Scientist: A glutamate sits on a helix of our target, a DUF3253 domain-containing protein, with a nanobody's CDR2 loop against it.

The target is: MIDTNDADQNAASSGANAIGTSDPVAVDPVASVILEVLGAAKPGGFVSPEEVARAVAEARRKRNDPPDLWRRYLAAVKQQAIHLARAGEIQVLRKGQPVGDPARVKGVIRYRLPS

The starting nanobody is: QVQLVESGGGLVQAGDSLRLSCAASGRIRGVLGGGWFRQALGKEREFVAVISWNLGITYYTDSVKGRFTISRDNAKNTVYLQMNSLKPEDTAVYYCARADYPTYIGDFGPSDASYWGQGTQVTVSS

Predicted complex (target, then binder):
């Protein structure tokens, strides 16, 4: 089965690759950065949505982009984090505790890789 | 499946430089752009360097810091190891490796690798 329309290019150019063959899962570029930031943290370390959004911005920054480019990506980061958490690939935390439903969490959240 | 192909090994004299390349065929899901390990005759395979794919975060084993530089070219799906000021102690078969999600890249070891290249010999004569 073939991938979505532009998954090959996106996966190869903007993030760690998940391929489109007998259906390797195509990895969303923002999801790829979430996993990379968490993988670069110390084991058990917490990462904020802002930290990830800043990393996305740096990976995509063009000449003359404003310093606050990261704000454009914050919603996408949170949305992709919910997807990854539902797939068991990351944890969404509130007050240091994994949440039950990452789509319903309110307040200040953090991310980490599962232990 | 992903295949990794190393190139750039060879025989050089102490103080010389070499540049290794590792091209990946096919898509890679992992956060890891690539890593290098080496195995000297009669020794266990040891970590040399690793680089992350999107952010270019790097780690090196202590014995190569300041001499070796890992880099990647995302458009070519290729990882490089620039080896300067080579010493006879650097003589080994060099293997490139990549890893699946999720993994911690700061303590990347041989058991964390999902894909391996065939290896390329580097020999440094005194």
């Amino acid at each position: 089965m073939i991938d979505t329309n532009d998954a090959d290019q996106n996966a190869a150019s903007s993030g760690a690759n998940a391929i489109g063959t007998s259906d390797p899962v195509a990895v969303d570029p923002v999801a790829s950065v979430i996993l990379e930031v968490l993988g670069a943290a110390k084991p058990g370390g917490f990462v904020s949505p802002e930290e990830v959004a800043r990393a996305v911005a740096e990976a995509r920054r063009k000449r003359n982009d404003p310093p606050d480019l990261w704000r454009r990506y914050l919603a996408a980061v949170k949305q992709q984090a919910i997807h990854l958490a539902r797939a068991g690939e990351i944890q969404v935390l509130r007050k240091g505790q994994p949440v039950g439903d990452p789509a319903r969490v309110k307040g200040v959240i953090r991310y980490r890789l599962p232990s | 499946q992903v295949q990794l192909v190393e190139s750039g090994g060879g025989l050089v004299q102490a103080g010389d430089s070499l540049r290794l390349s590792c091209a990946a065929s096919g898509r890679i899901r992992g956060v890891l752009g690539g890593g290098w390990f080496r195995q000297a005759l009669g020794k266990e395979r040891e970590f040399v360097a690793v680089i992350s794919w999107n952010l270019g975060i790097t780690y090196y084993t202590d014995s190569v810091k300041g001499r070796f530089t890992i880099s990647r070219d995302n458009a070519k799906n290729t990882v490089y190891l620039q080896m300067n000021s080579l010493k006879p102690e650097d003589t080994a078969v060099y293997y490139c490796a990549r890893a699946d999600y999720p993994t911690y890249i700061g303590d990347f070891g041989p058991s964390d690798a999902s894909y391996w290249g065939q290896g390329t010999q580097v020999t440094v004569s005194s």

Colleague: That is target E36; both chains are numbered sequentially, without an antibody scheme. All structures and binding changes here are computed, not observed. Each variant mutates the template, meaning the best binder so far.

Scientist: Do G106→S and D107→N in CDR3 weaken binding?

Colleague: No, they are predicted to strengthen it, and both enter the template. Binder S106 grazes target A41 and P43 as well as G39, while position 107 still only brushes P43. The pose shifts, but such faint contacts don't explain the gain.

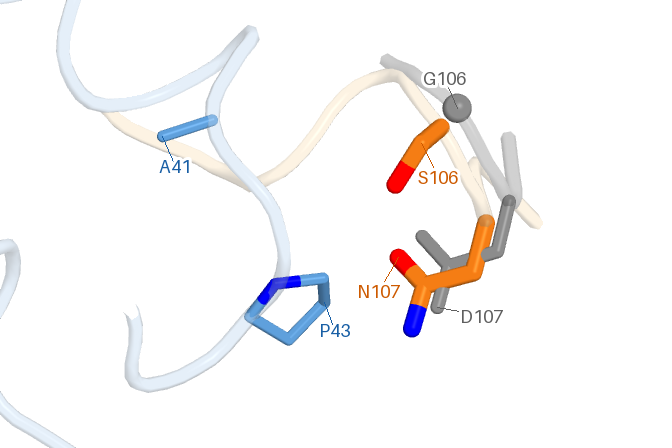
G106→S and D107→N near target A41 and P43, with old side chains gray, new ones orange and target residues blue. The close-ups each come from a single predicted structure, whose polar contacts are dashed; the text counts only contacts that most of the models share.

Scientist: Do P102→M and I105→F hurt binding?

Colleague: No, the prediction is that they help, so both stay. Binder M102 extends from target L35 to E36 and G39. Binder F105 keeps the backbone hydrogen bond to target G39 and packs against both G39 and A40. Together they probably cover the helix better, although binder R29 loses its salt bridge to target E89.

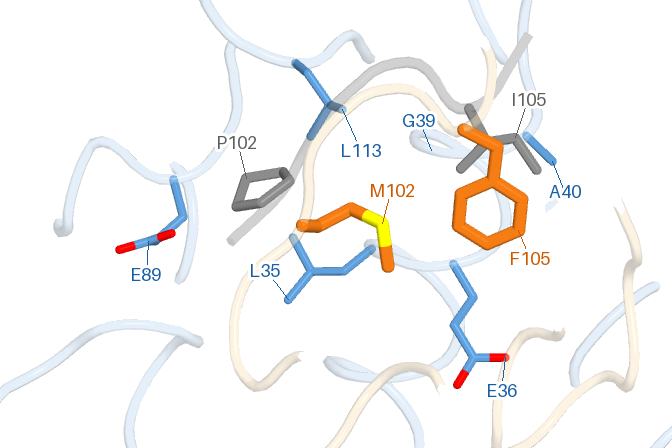
P102→M and I105→F beside target L35, E36, G39 and A40.

Scientist: Does R29→M in CDR1 strengthen or weaken the complex?

Colleague: It greatly weakens the modelled complex and is dropped. The arginine lay against target P24 and V25, whereas methionine finds no lasting partner. Binder L55 and M102 also lose helix contacts, suggesting that the arginine helps seat the whole nanobody.

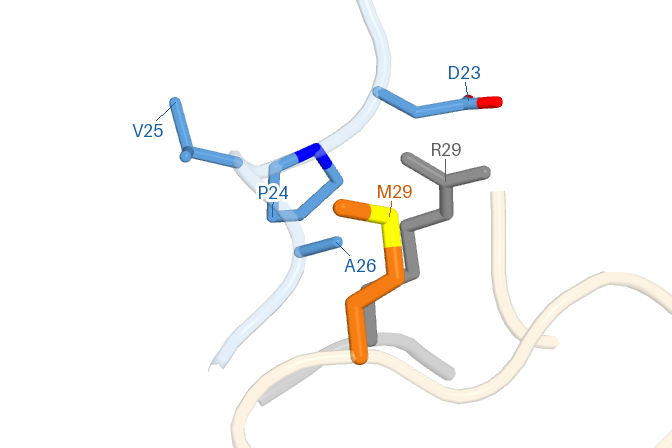
R29→M near target P24 and V25.

Scientist: With N54→D and Y104→F, is binding tighter or looser?

Colleague: Much looser, by prediction, so neither is kept. Binder N54 hydrogen-bonded to target E36, and binder Y104 lay along the target's G39 to P43 stretch and L113. Aspartate might repel E36, and phenylalanine lacks the hydroxyl, but the variant has no reliable pose to check either idea against.

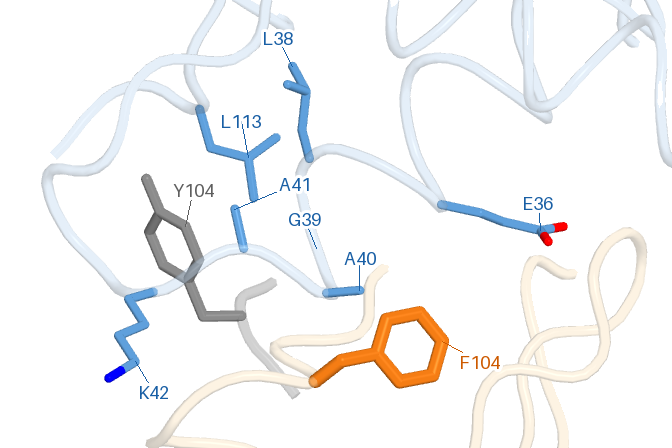
Y104→F near target G39, A41, K42 and L113, with the variant laid onto the earlier design's pose.

Scientist: Do L55→K and Y104→K weaken binding?

Colleague: Yes, sharply in the prediction, and the template stands. Binder L55 packed against target V33, E36 and A55. Lysines may suit both largely nonpolar patches poorly, though the pose is again too uncertain to say.

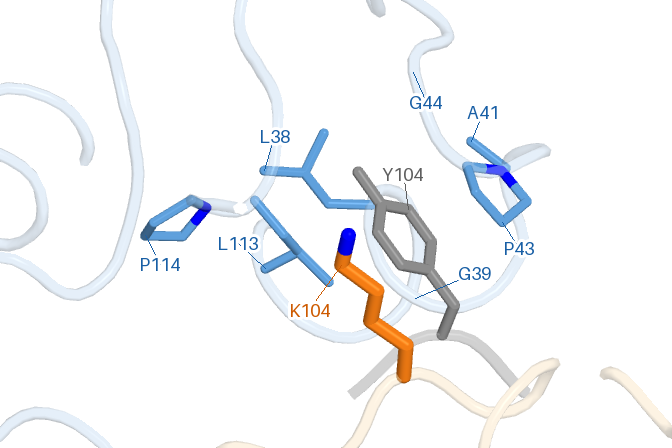
Y104→K near target P43 and L113, with the variant laid onto the earlier design's pose.

Scientist: Does G30→R hurt binding?

Colleague: No, it is expected to help, and it joins the template. Glycine hardly reached target V27. Arginine rests against it and forms a salt bridge with target E89, plausibly replacing the one binder R29 lost.

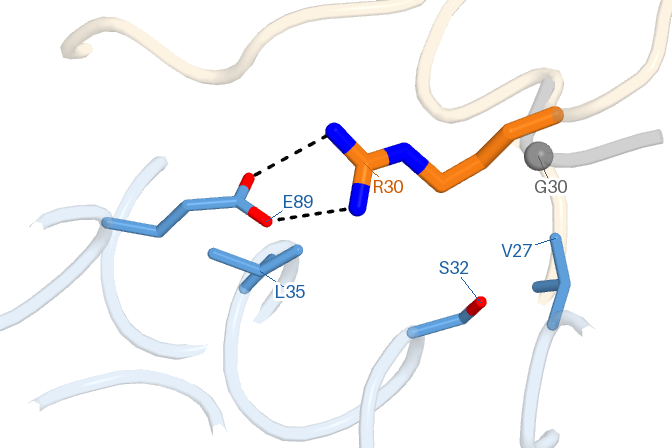
G30→R with target V27 and E89.

Scientist: Does Y104→H strengthen or weaken the complex?

Colleague: Neither, as modelled, so tyrosine stays. Histidine keeps the packing on target P43 and L113, and trades the rest for hydrogen bonds to the backbone of target L38 and A41. The exchange seems roughly even.

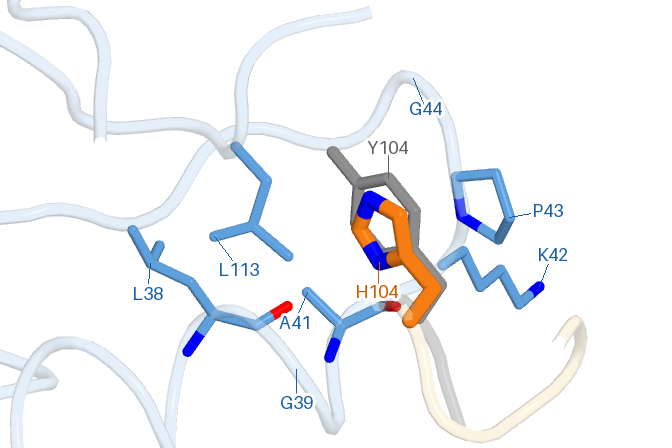
Y104→H among target L38, A41, P43 and L113.

Scientist: Do R29→H and N107→W make binding tighter or looser?

Colleague: Far looser in the prediction, and both are discarded. Binder H29 touches target P24 instead of V25, and binder W107 now packs on target P43. But binder L55 and M102 lose helix contacts, echoing the earlier replacement of R29, though either mutation could be responsible.

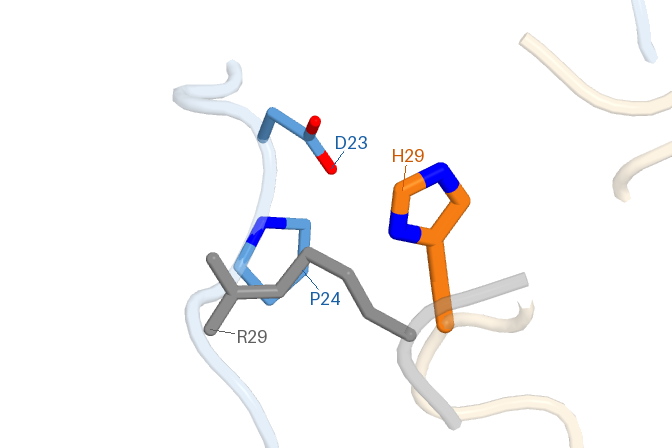
R29→H near target D23 and P24, with the old binder laid onto the new pose.

Scientist: Does S52→G in CDR2 weaken binding?

Colleague: No, predicted binding strengthens, and glycine is carried forward. The hydrogen bonds from the side chains of binder S52 and N54 to target E36 disappear, but the backbone of binder G56 and I57 now bonds to it. Removing the serine apparently lets the loop cradle the carboxylate with its main chain.

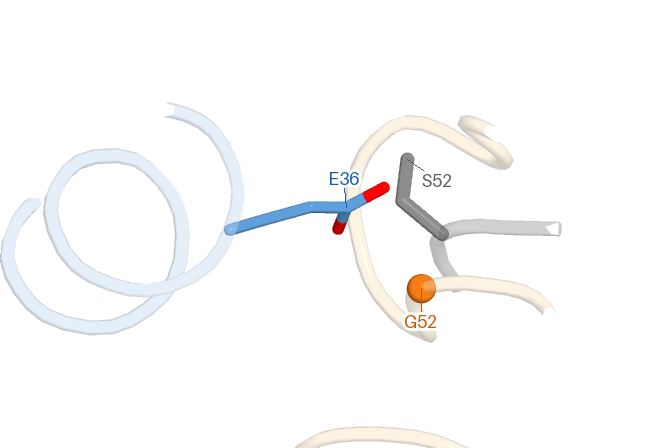
S52→G beside target E36.

Scientist: Does L32→P hurt binding?

Colleague: Yes, badly, according to the prediction, so leucine stays. It packed against target L35, while proline only skims target S32 and E36. Binder I57 also lets go of target E36, so the rigid proline may disturb the neighbouring loop too.

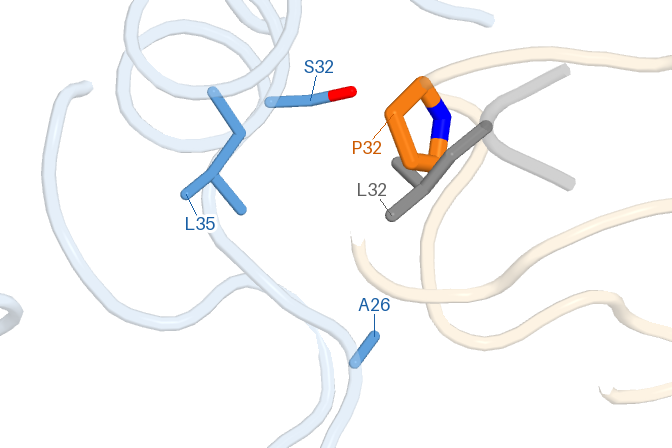
L32→P near target S32 and L35.

Scientist: Does G52→F strengthen or weaken the complex?

Colleague: It weakens the computed complex greatly, and glycine remains. The ring adds packing on target E36, G39 and A40, but binder W53, G56 and I57 lose their backbone bonds to that glutamate. As with serine, a side chain here seems to obstruct the cradle.

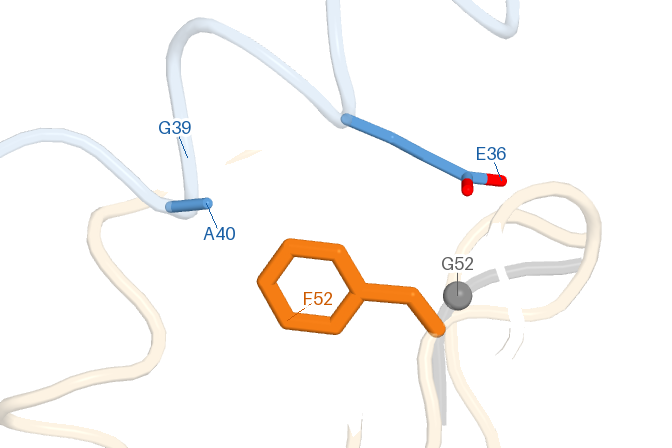
G52→F against target E36, G39 and A40.

Scientist: Is the variant with G56→D and Y104→W tighter or looser?

Colleague: It is predicted to be much looser and is set aside. Tryptophan covers much the same surface as tyrosine but lacks its hydrogen bond to the backbone of target G44. Binder positions 56 and 57 both lose their bonds to target E36. Charge repulsion from the aspartate is plausible, but the mutations aren't separated.

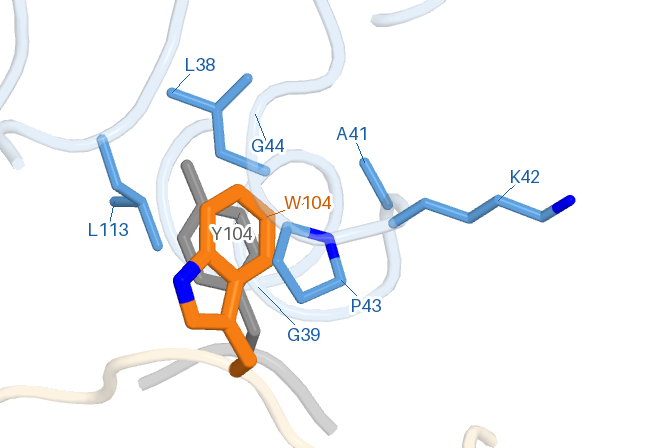
Y104→W beside target A41, K42, P43, G44 and L113.

Scientist: Does L55→R weaken binding?

Colleague: Yes, modelled binding falls steeply, so leucine is retained. Arginine keeps the backbone bond to target E36 but leaves V33 for S32 and L35, in a different pose. Even beside a glutamate, this position seems to need nonpolar packing more than positive charge.

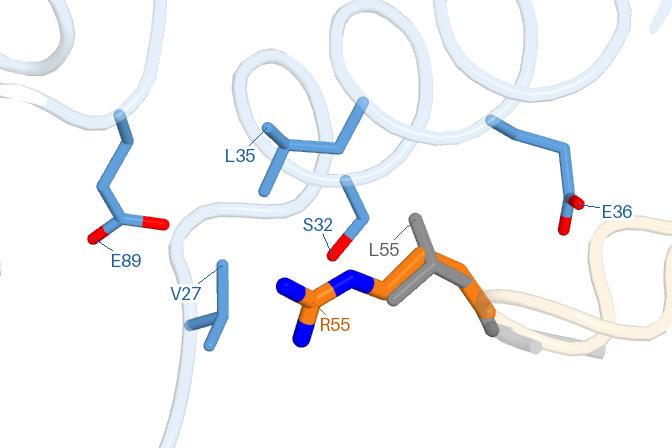
L55→R near target S32, L35 and E36, with the old binder laid onto the new pose.

Scientist: Does N54→A hurt binding?

Colleague: No, it helps in the prediction and enters the template. Alanine keeps the packing on target S32 and V33 and the backbone bond to E36, so the amide appears dispensable by now. The gain may come from a shift that brings binder R27, R30 and M102 against target P24, V27 and E36, respectively.

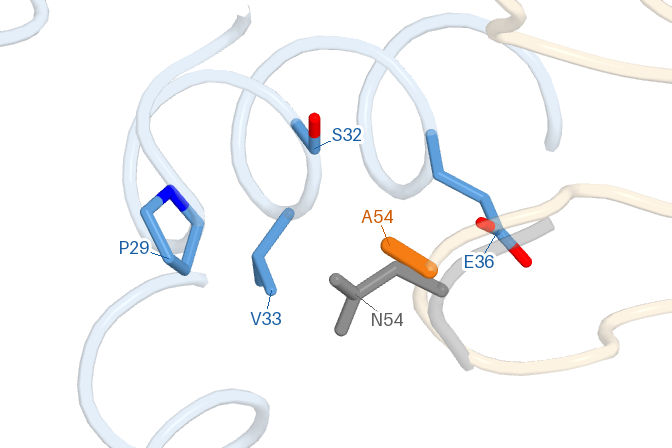
N54→A beside target S32, V33 and E36.

Scientist: Does R27→L strengthen or weaken the complex?

Colleague: Neither is predicted, and the template is unchanged. Arginine touched target P24 and leucine holds no stable contact, so that peripheral interaction probably contributes little.

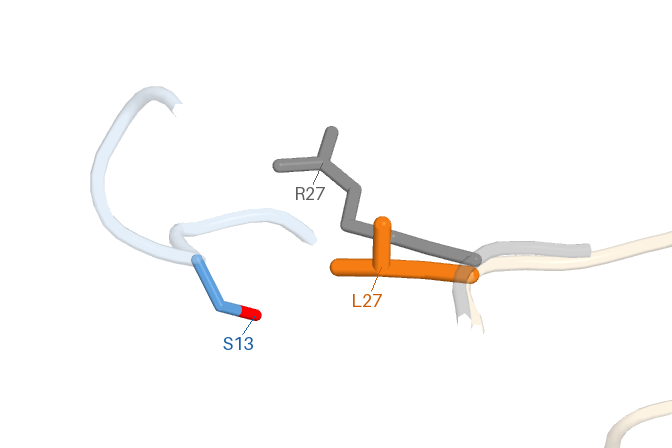
R27→L with target S13, the old binder laid onto the new pose.

Scientist: Do R30→I and A54→S make binding tighter or looser?

Colleague: Expected binding is about the same, so neither is adopted. Binder I30 touches target P24, giving up V27 and the E89 salt bridge. Binder S54 keeps its backbone bond to target E36 but leaves V33. CDR1 may compensate by rearranging, with binder I28 forming a backbone bond to target V25.

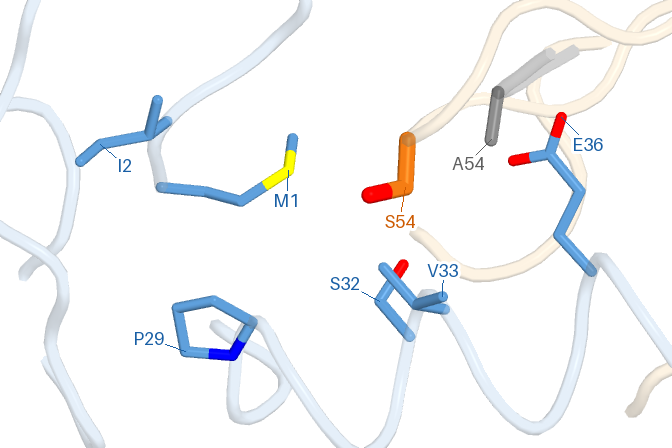
A54→S near target S32, V33 and E36.

Scientist: Do F105→S and S106→Q weaken binding?

Colleague: Yes, the predicted loss is large, and both are dropped. Binder position 105 loses its packing on target G39 and A40 and its backbone bond to G39, while position 106 remains marginal. Losing the ring is the likelier cause, though it isn't tested alone.

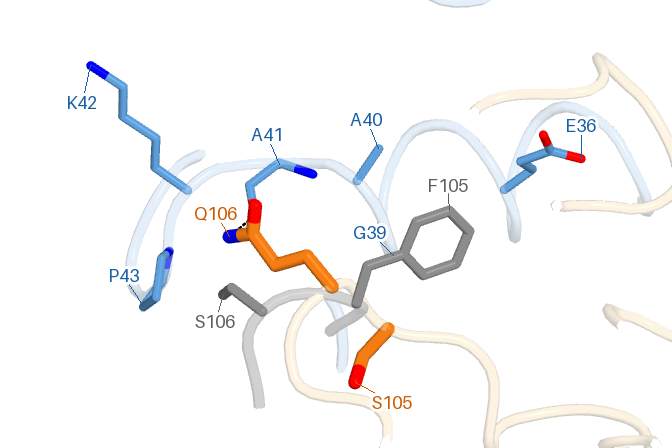
F105→S and S106→Q near target G39, A40 and P43.

Scientist: Which design comes out best overall?

Colleague: The template carrying G30→R, S52→G, N54→A, P102→M, I105→F, G106→S and D107→N. It is predicted to bind far better than the start, with a confidently modelled interface.

Its sequence is: QVQLVESGGGLVQAGDSLRLSCAASGRIRRVLGGGWFRQALGKEREFVAVIGWALGITYYTDSVKGRFTISRDNAKNTVYLQMNSLKPEDTAVYYCARADYMTYFSNFGPSDASYWGQGTQVTVSS

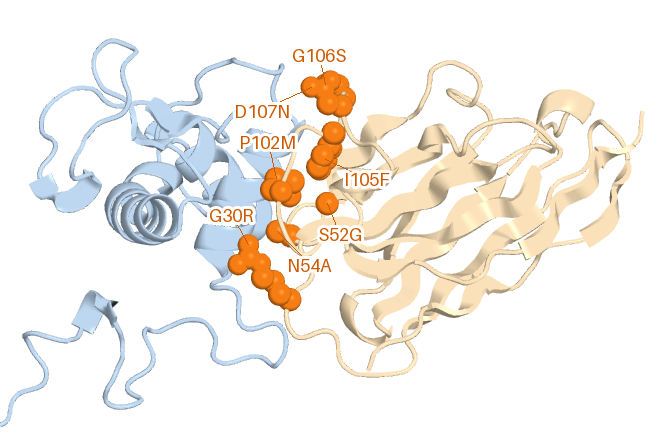
The final complex, with the target pale blue, the binder pale orange and side chains that differ from the start as orange spheres.

Scientist: So what does this target want from a binder?

Colleague: The predictions favor surrounding target E36 with backbone hydrogen bonds from binder residues 53 to 57, with glycine at 52, a small residue at 54 and leucine at 55 against target V33. They favor nonpolar cover for the target's L35 to A40 stretch from binder L32, M102 and F105, and tyrosine or histidine at 104 against target P43 and L113. Arginine at binder 30 usefully reaches target E89, though a rearranged CDR1 can manage without it, and arginine at 29 is worth keeping.

They disfavor bulk at binder 52, proline at 32 and positive charge at 55. Less certainly, since those mutations came in pairs, they argue against acids at 54 or 56 and a small polar residue at 105.